# Interface substitutions in a minibinder against an FeS cluster biogenesis protein

The target was an FeS cluster biogenesis domain-containing protein from Paenibacillaceae, possibly represented by just one domain.

Target sequence: MRITFKTAAVEALKPYLEDGKGILKLVYDTEGCGCVVNGVSALHIVGQASPGDVIGEGDPFPFLYEERYEVFFEPELKLDYNPARQAFILASDSQIYSHDLRFFPQGTATF

Starting minibinder, 89 residues: SEEMRKKRFVAKVLKMIKKEARRNGEEKPKLPEEDRYRIIRIIKEYILKLRRKGYSEKEAAKEVLKFLRKVNREWRPGKLEENKKEVLQ

The site comprised a target loop from T30 to G39, a helical stretch from R68 to F72, the adjoining F73 to E76, and a strand bearing Q95 and Y97. The starting binder faced it with helices 1 and 2. All structures and effects on binding were computed, and none was measured. Each design was made from, and compared with, the best one so far, termed the incumbent.

## A11L/K28V

Relative to the starting design, A11L/K28V greatly weakened the predicted association. Binder A11, in helix 1, had rested against target F73 and E74, while the binder's loop residue K28 had grazed target G34. The variant could not be placed reliably. Crowding at position 11 was plausible, but the pair did not isolate it.

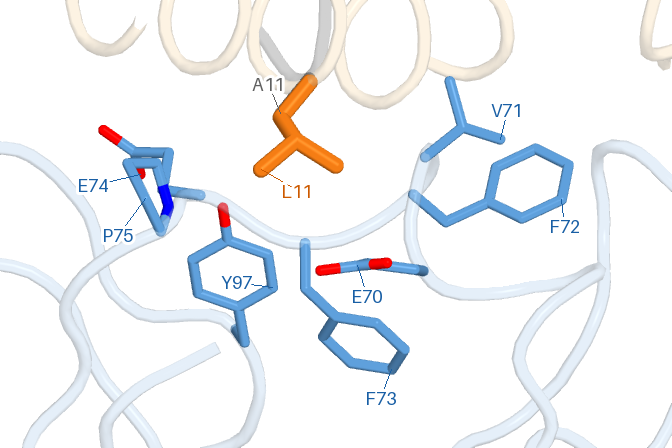
A11L laid onto the earlier pose near target F73 and E74, with the old side chain gray, the new one orange and target residues blue. In every panel, a dashed line is a polar contact in that particular model; the text counts only contacts that most of the models share.

## I40F

The computed consequence of I40F was a large loss in complex formation. Binder I40, in helix 2, had nestled among target V36, Y69 and F72, and no dependable arrangement emerged with phenylalanine. This hydrophobic patch probably lacked room for the larger, rigid ring.

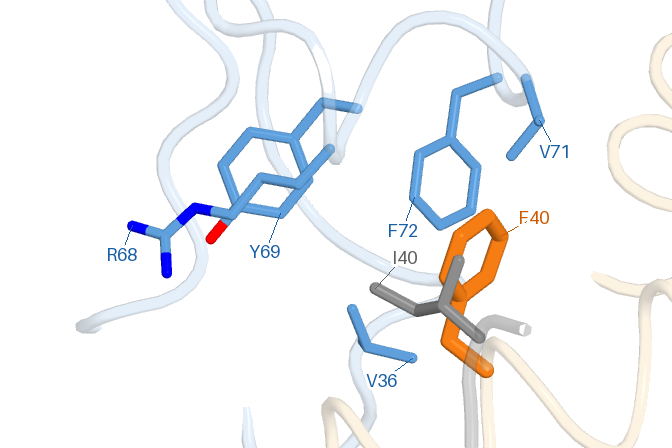
I40F beside target V36, Y69 and F72.

## L14F

With L14F, the complex was expected to be about as stable as before. Binder L14, in helix 1, lay against target V71 and F72. Phenylalanine kept both and reached target V37, while binder K15 lost target Y97. The position appeared to tolerate a larger hydrophobic group without benefiting, and leucine was retained.

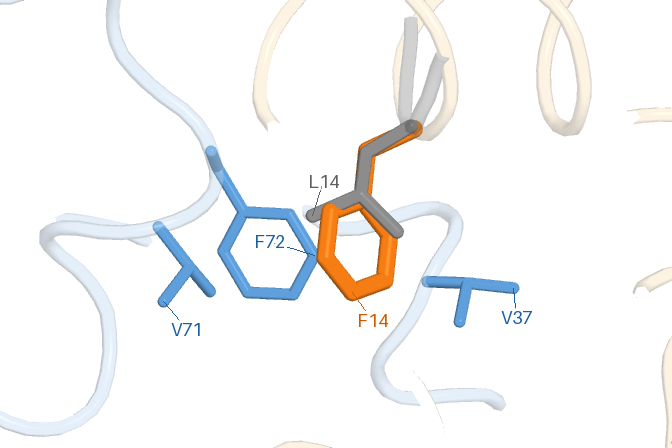
L14F beside target V37, V71 and F72.

## N72H

Carrying N72H, the modelled complex appeared far more stable, and this design became the incumbent. Binder N72, in helix 3, had no persistent partner, whereas histidine settled against target C35. Binder K30 also gained a salt bridge to target E31, and binder L68 met target V37 as binder K18 left it. The ring may have offered the cysteine a broader surface and helped seat the target loop.

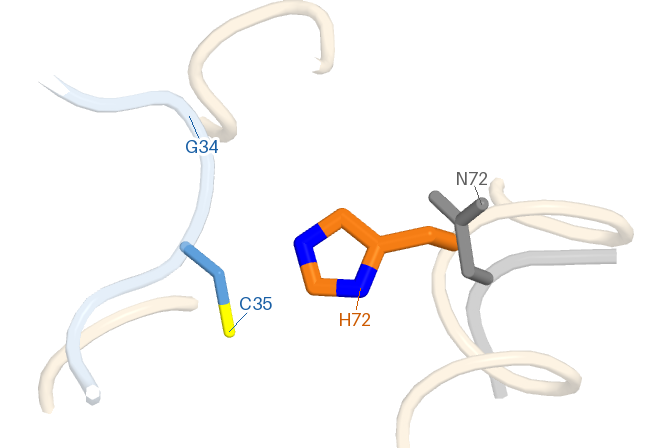
N72H beside target G34 and C35.

## A11N

A11N was predicted to leave the binder holding the target much less tightly. Alanine's fit against target F73 and E74 gave way to an uncertain binding mode. Asparagine is larger and polar, and probably suited this close approach poorly.

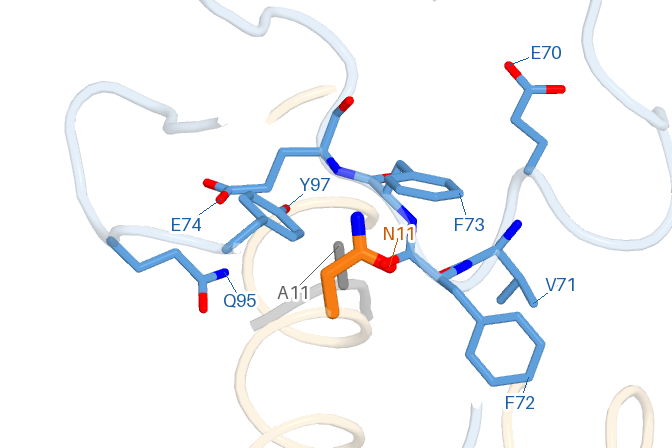
A11N beside target F72, F73 and E74.

## K30D

Compared with the incumbent, K30D weakened the computed association. The binder's loop lysine had formed a salt bridge with target E31 and a hydrogen bond to its backbone. Aspartate made no lasting contact, although binder K28 now met target G34. Repulsion between the aspartate and target E31 was a likely cause.

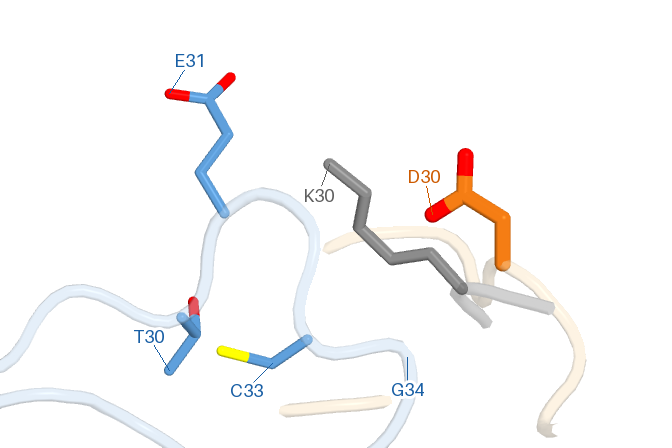
K30D near target T30, E31, C33 and G34.

## K12R/H72N

For K12R/H72N, the predicted result was a loss in complex formation. In helix 1, R12 kept lysine's contact with target E74, adding a salt bridge to it and a hydrogen bond to target S94. However, binder position 72 lost target C35, binder K30 lost its bonds to target E31, and binder E33 lost a salt bridge to target R68. Removing the histidine seemingly outweighed anything arginine offered.

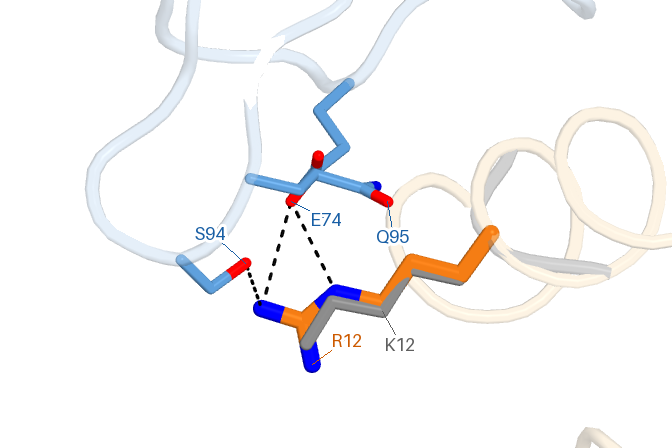
K12R beside target E74, S94 and Q95.

## R8Y/Y37Q

With R8Y/Y37Q, the expected stability was essentially unchanged, and neither substitution was kept. In helix 1, Y8 preserved arginine's contact with target P75 and added E74. In helix 2, Q37 lay against target R68 as tyrosine had. Binder E33 and R36 gained hydrogen bonds, while binder K30, I40 and L68 gave up contacts, so the changes may have cancelled.

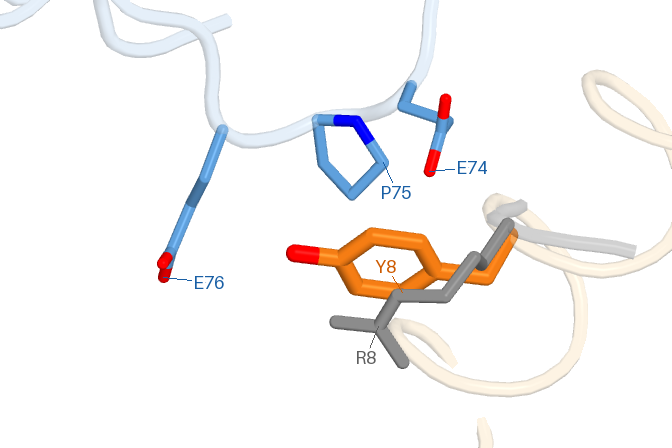
R8Y beside target E74, P75 and E76.

## V10K/H72Y

The complex carrying V10K/H72Y was modelled as far less stable than the incumbent. Binder position 10, in helix 1, still touched target V71. Binder Y72 kept the contact with target C35 and added hydrogen bonds to the backbone of target G34 and V36. These contacts did not explain the decline. Placing a charge against valine may have been costly, but neither substitution was tested alone.

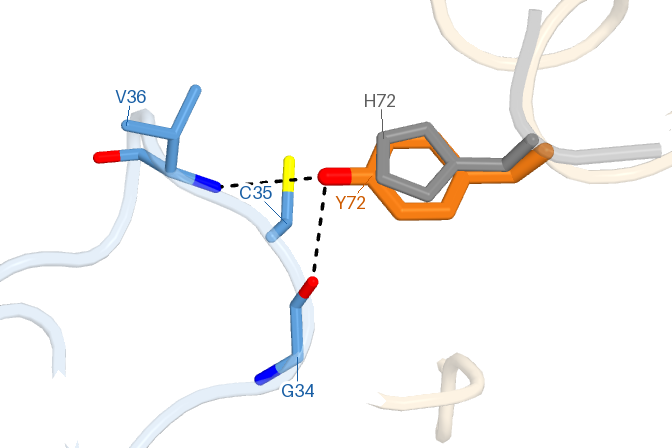
H72Y beside target G34, C35 and V36.

## K15M

K15M was predicted to tighten binding and joined N72H in the incumbent. In helix 1, methionine lay against target Q95 and Y97, just as lysine had. With the partners unchanged, the benefit probably came from covering the tyrosine with a flexible, nonpolar chain, without the cost of partly burying a charge.

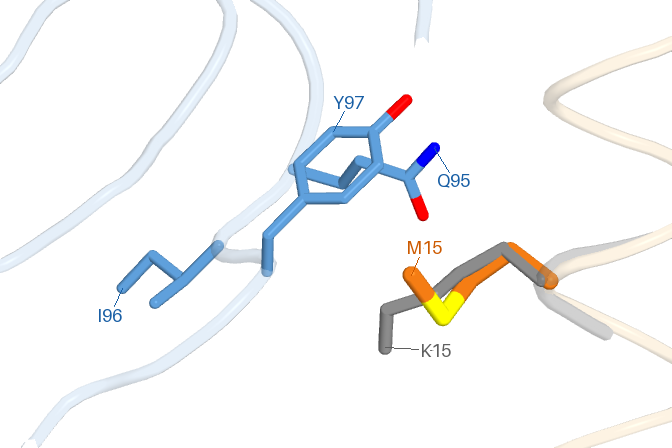
K15M beside target Q95, I96 and Y97.

## L14E/L68Y

Against the incumbent, L14E/L68Y sharply weakened the modelled association. Binder L14 had contacted target V71 and F72, and binder L68, in helix 3, had contacted target V37. The variant had no trustworthy placement. A carboxylate on a hydrophobic patch, a bulky ring against the loop, or both could have been responsible.

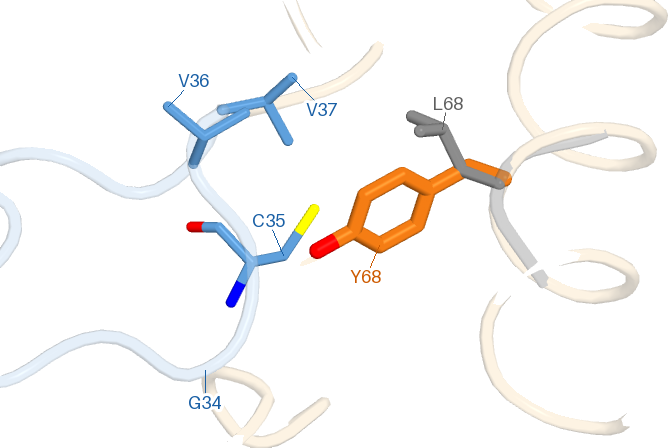
L68Y laid onto the earlier pose near target G34, C35, V36 and V37.

## A11L

On its own, A11L brought a large predicted loss in complex formation. Leucine kept alanine's partners, target F73 and E74, and added F72, while binder R36 gained polar contacts with target T30 and E31. However, binder M4 lost target E76, and binder K7 and R8 lost target P75. The extra bulk apparently levered the start of helix 1 away, consistent with the earlier results at position 11.

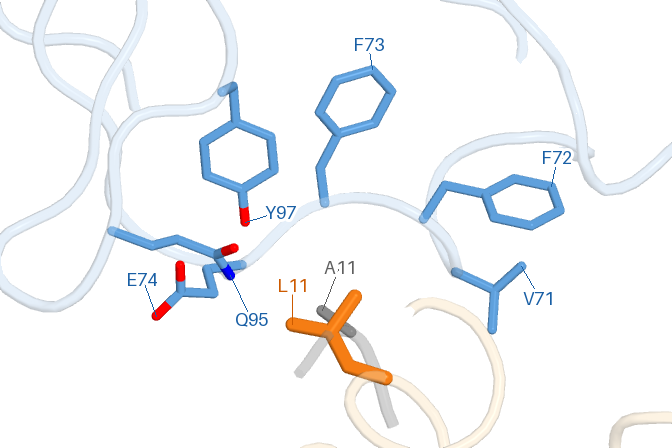
A11L beside target F72, F73 and E74.

## K28L/H72N

With K28L/H72N, the complex was expected to be less stable. Where binder K28 had only brushed target G34, leucine engaged target C35 and V37, and binder R36 reached target G34. Meanwhile, binder position 72 again lost target C35, and binder L68 lost target V37. As with K12R/H72N, new contacts did not seem to replace the histidine.

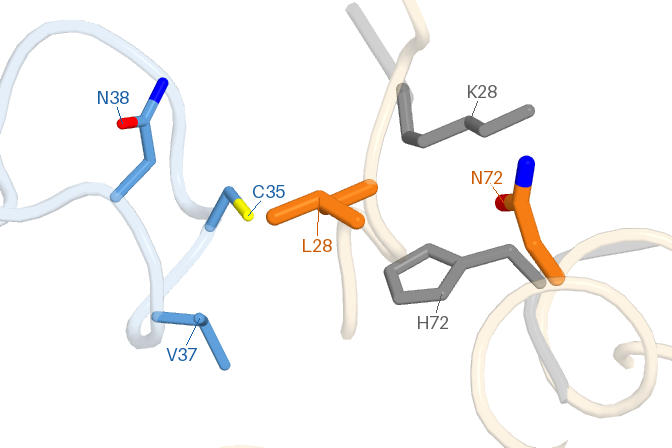
K28L/H72N near target C35, V37 and N38, with the old binder laid onto the new pose.

## I17V/A21I

Carrying I17V/A21I, the computed complex appeared more stable, and both helix 1 substitutions entered the incumbent. Binder V17 kept isoleucine's contact with target V37. Binder I21 skimmed target C35 as well as N38, which alanine had also just reached, and binder R22 gained a hydrogen bond to target N38. Redistributing bulk may have improved the fit along the loop, though neither substitution could be credited separately.

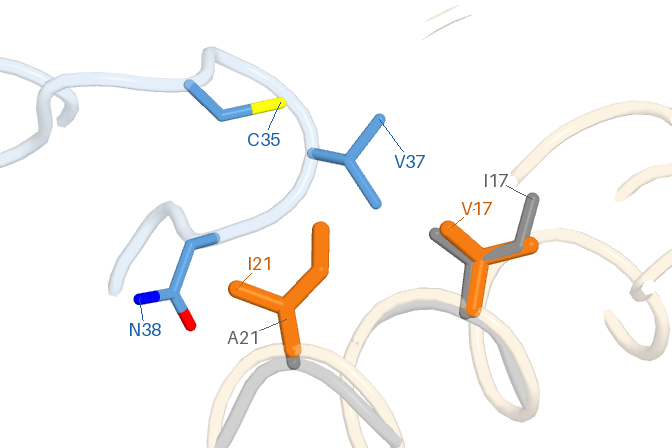
I17V/A21I beside target C35, V37 and N38.

## K18L

K18L was predicted to loosen binding greatly. In helix 1, lysine had stretched along target V37 and N38 and donated a hydrogen bond to the backbone of G39. Leucine retained only target N38. Binder V17, K30 and L68 also lost contacts with the target loop, and binder E33 approached the like-charged target E31, although binder R36 gained target G34 and C35. Lysine's length and terminal amine probably anchored this region.

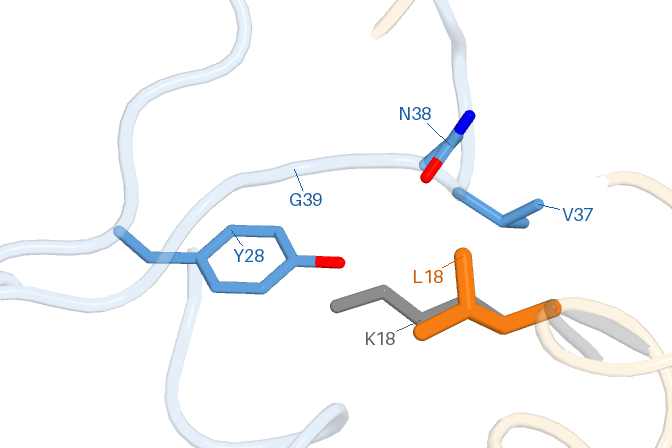
K18L beside target Y28, V37, N38 and G39.

## R22Y

Relative to the incumbent, R22Y weakened the predicted association. Binder R22, in helix 1, had leaned on target N38 and hydrogen-bonded to it, whereas tyrosine found no consistent partner. The rigid ring presumably could not reproduce arginine's flexible reach.

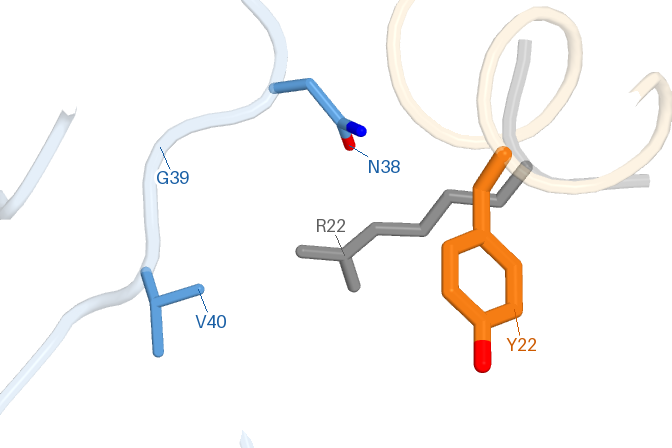
R22Y near target N38, G39 and V40.

## K30A

K30A made no appreciable difference to computed complex formation and was not kept. Alanine gave up the salt bridge and backbone hydrogen bond to target E31 and only grazed target C33 and G34. Those bonds thus seemed dispensable, suggesting that K30D had suffered mainly from its added negative charge.

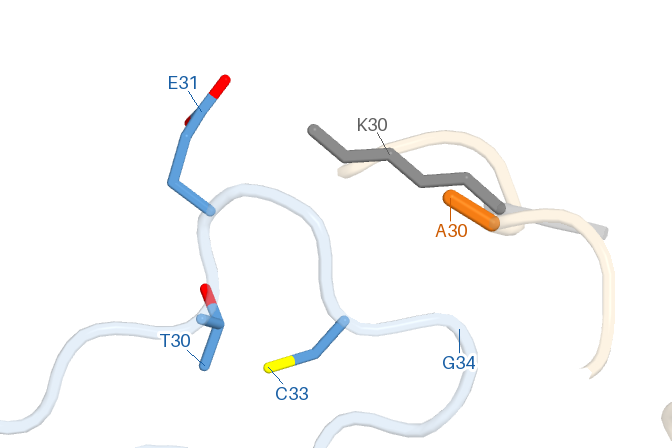
K30A near target T30, E31, C33 and G34.

## K15M/I17V/A21I/N72H

The best design overall carried K15M/I17V/A21I/N72H. Its predicted binding was far better than that of the starting design, and its interface was modelled with confidence.

Final sequence: SEEMRKKRFVAKVLMMVKKEIRRNGEEKPKLPEEDRYRIIRIIKEYILKLRRKGYSEKEAAKEVLKFLRKVHREWRPGKLEENKKEVLQ

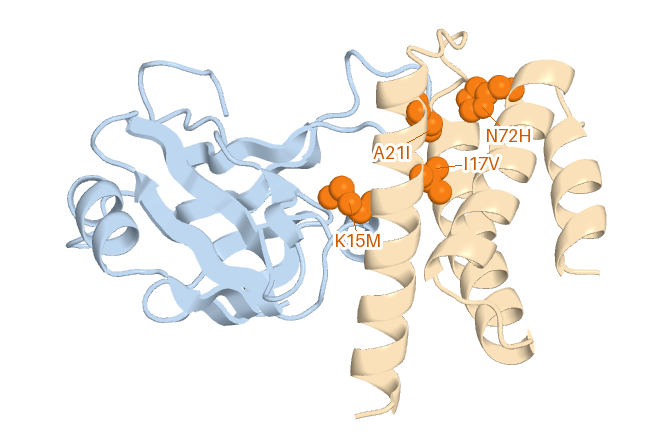
The final complex, with the target pale blue, the binder pale orange and the K15M/I17V/A21I/N72H side chains as orange spheres.

## What the target wanted from a binder

Along target Y69 to E74, the predictions favored closely fitted nonpolar side chains: a small alanine at binder position 11, isoleucine rather than phenylalanine at 40, and leucine or phenylalanine at 14. Against target Q95 and Y97, they preferred methionine to lysine at binder position 15.

At the target loop, they favored binder H72 against C35, binder K18 reaching the backbone of G39, and binder R22 bonding to N38, supported by the binder pair V17/I21. Binder position 30 accepted lysine or alanine.

The predictions argued against extra bulk at binder positions 11 and 40, an acidic residue near target E31, and replacing the long hydrogen-bond donors at 18 and 22. Charges at binder positions 10 and 14, facing target V71, were also suspect, though tested only in pairs. Added contacts alone were a poor guide, since several designs gained hydrogen bonds or salt bridges yet were predicted to bind less well.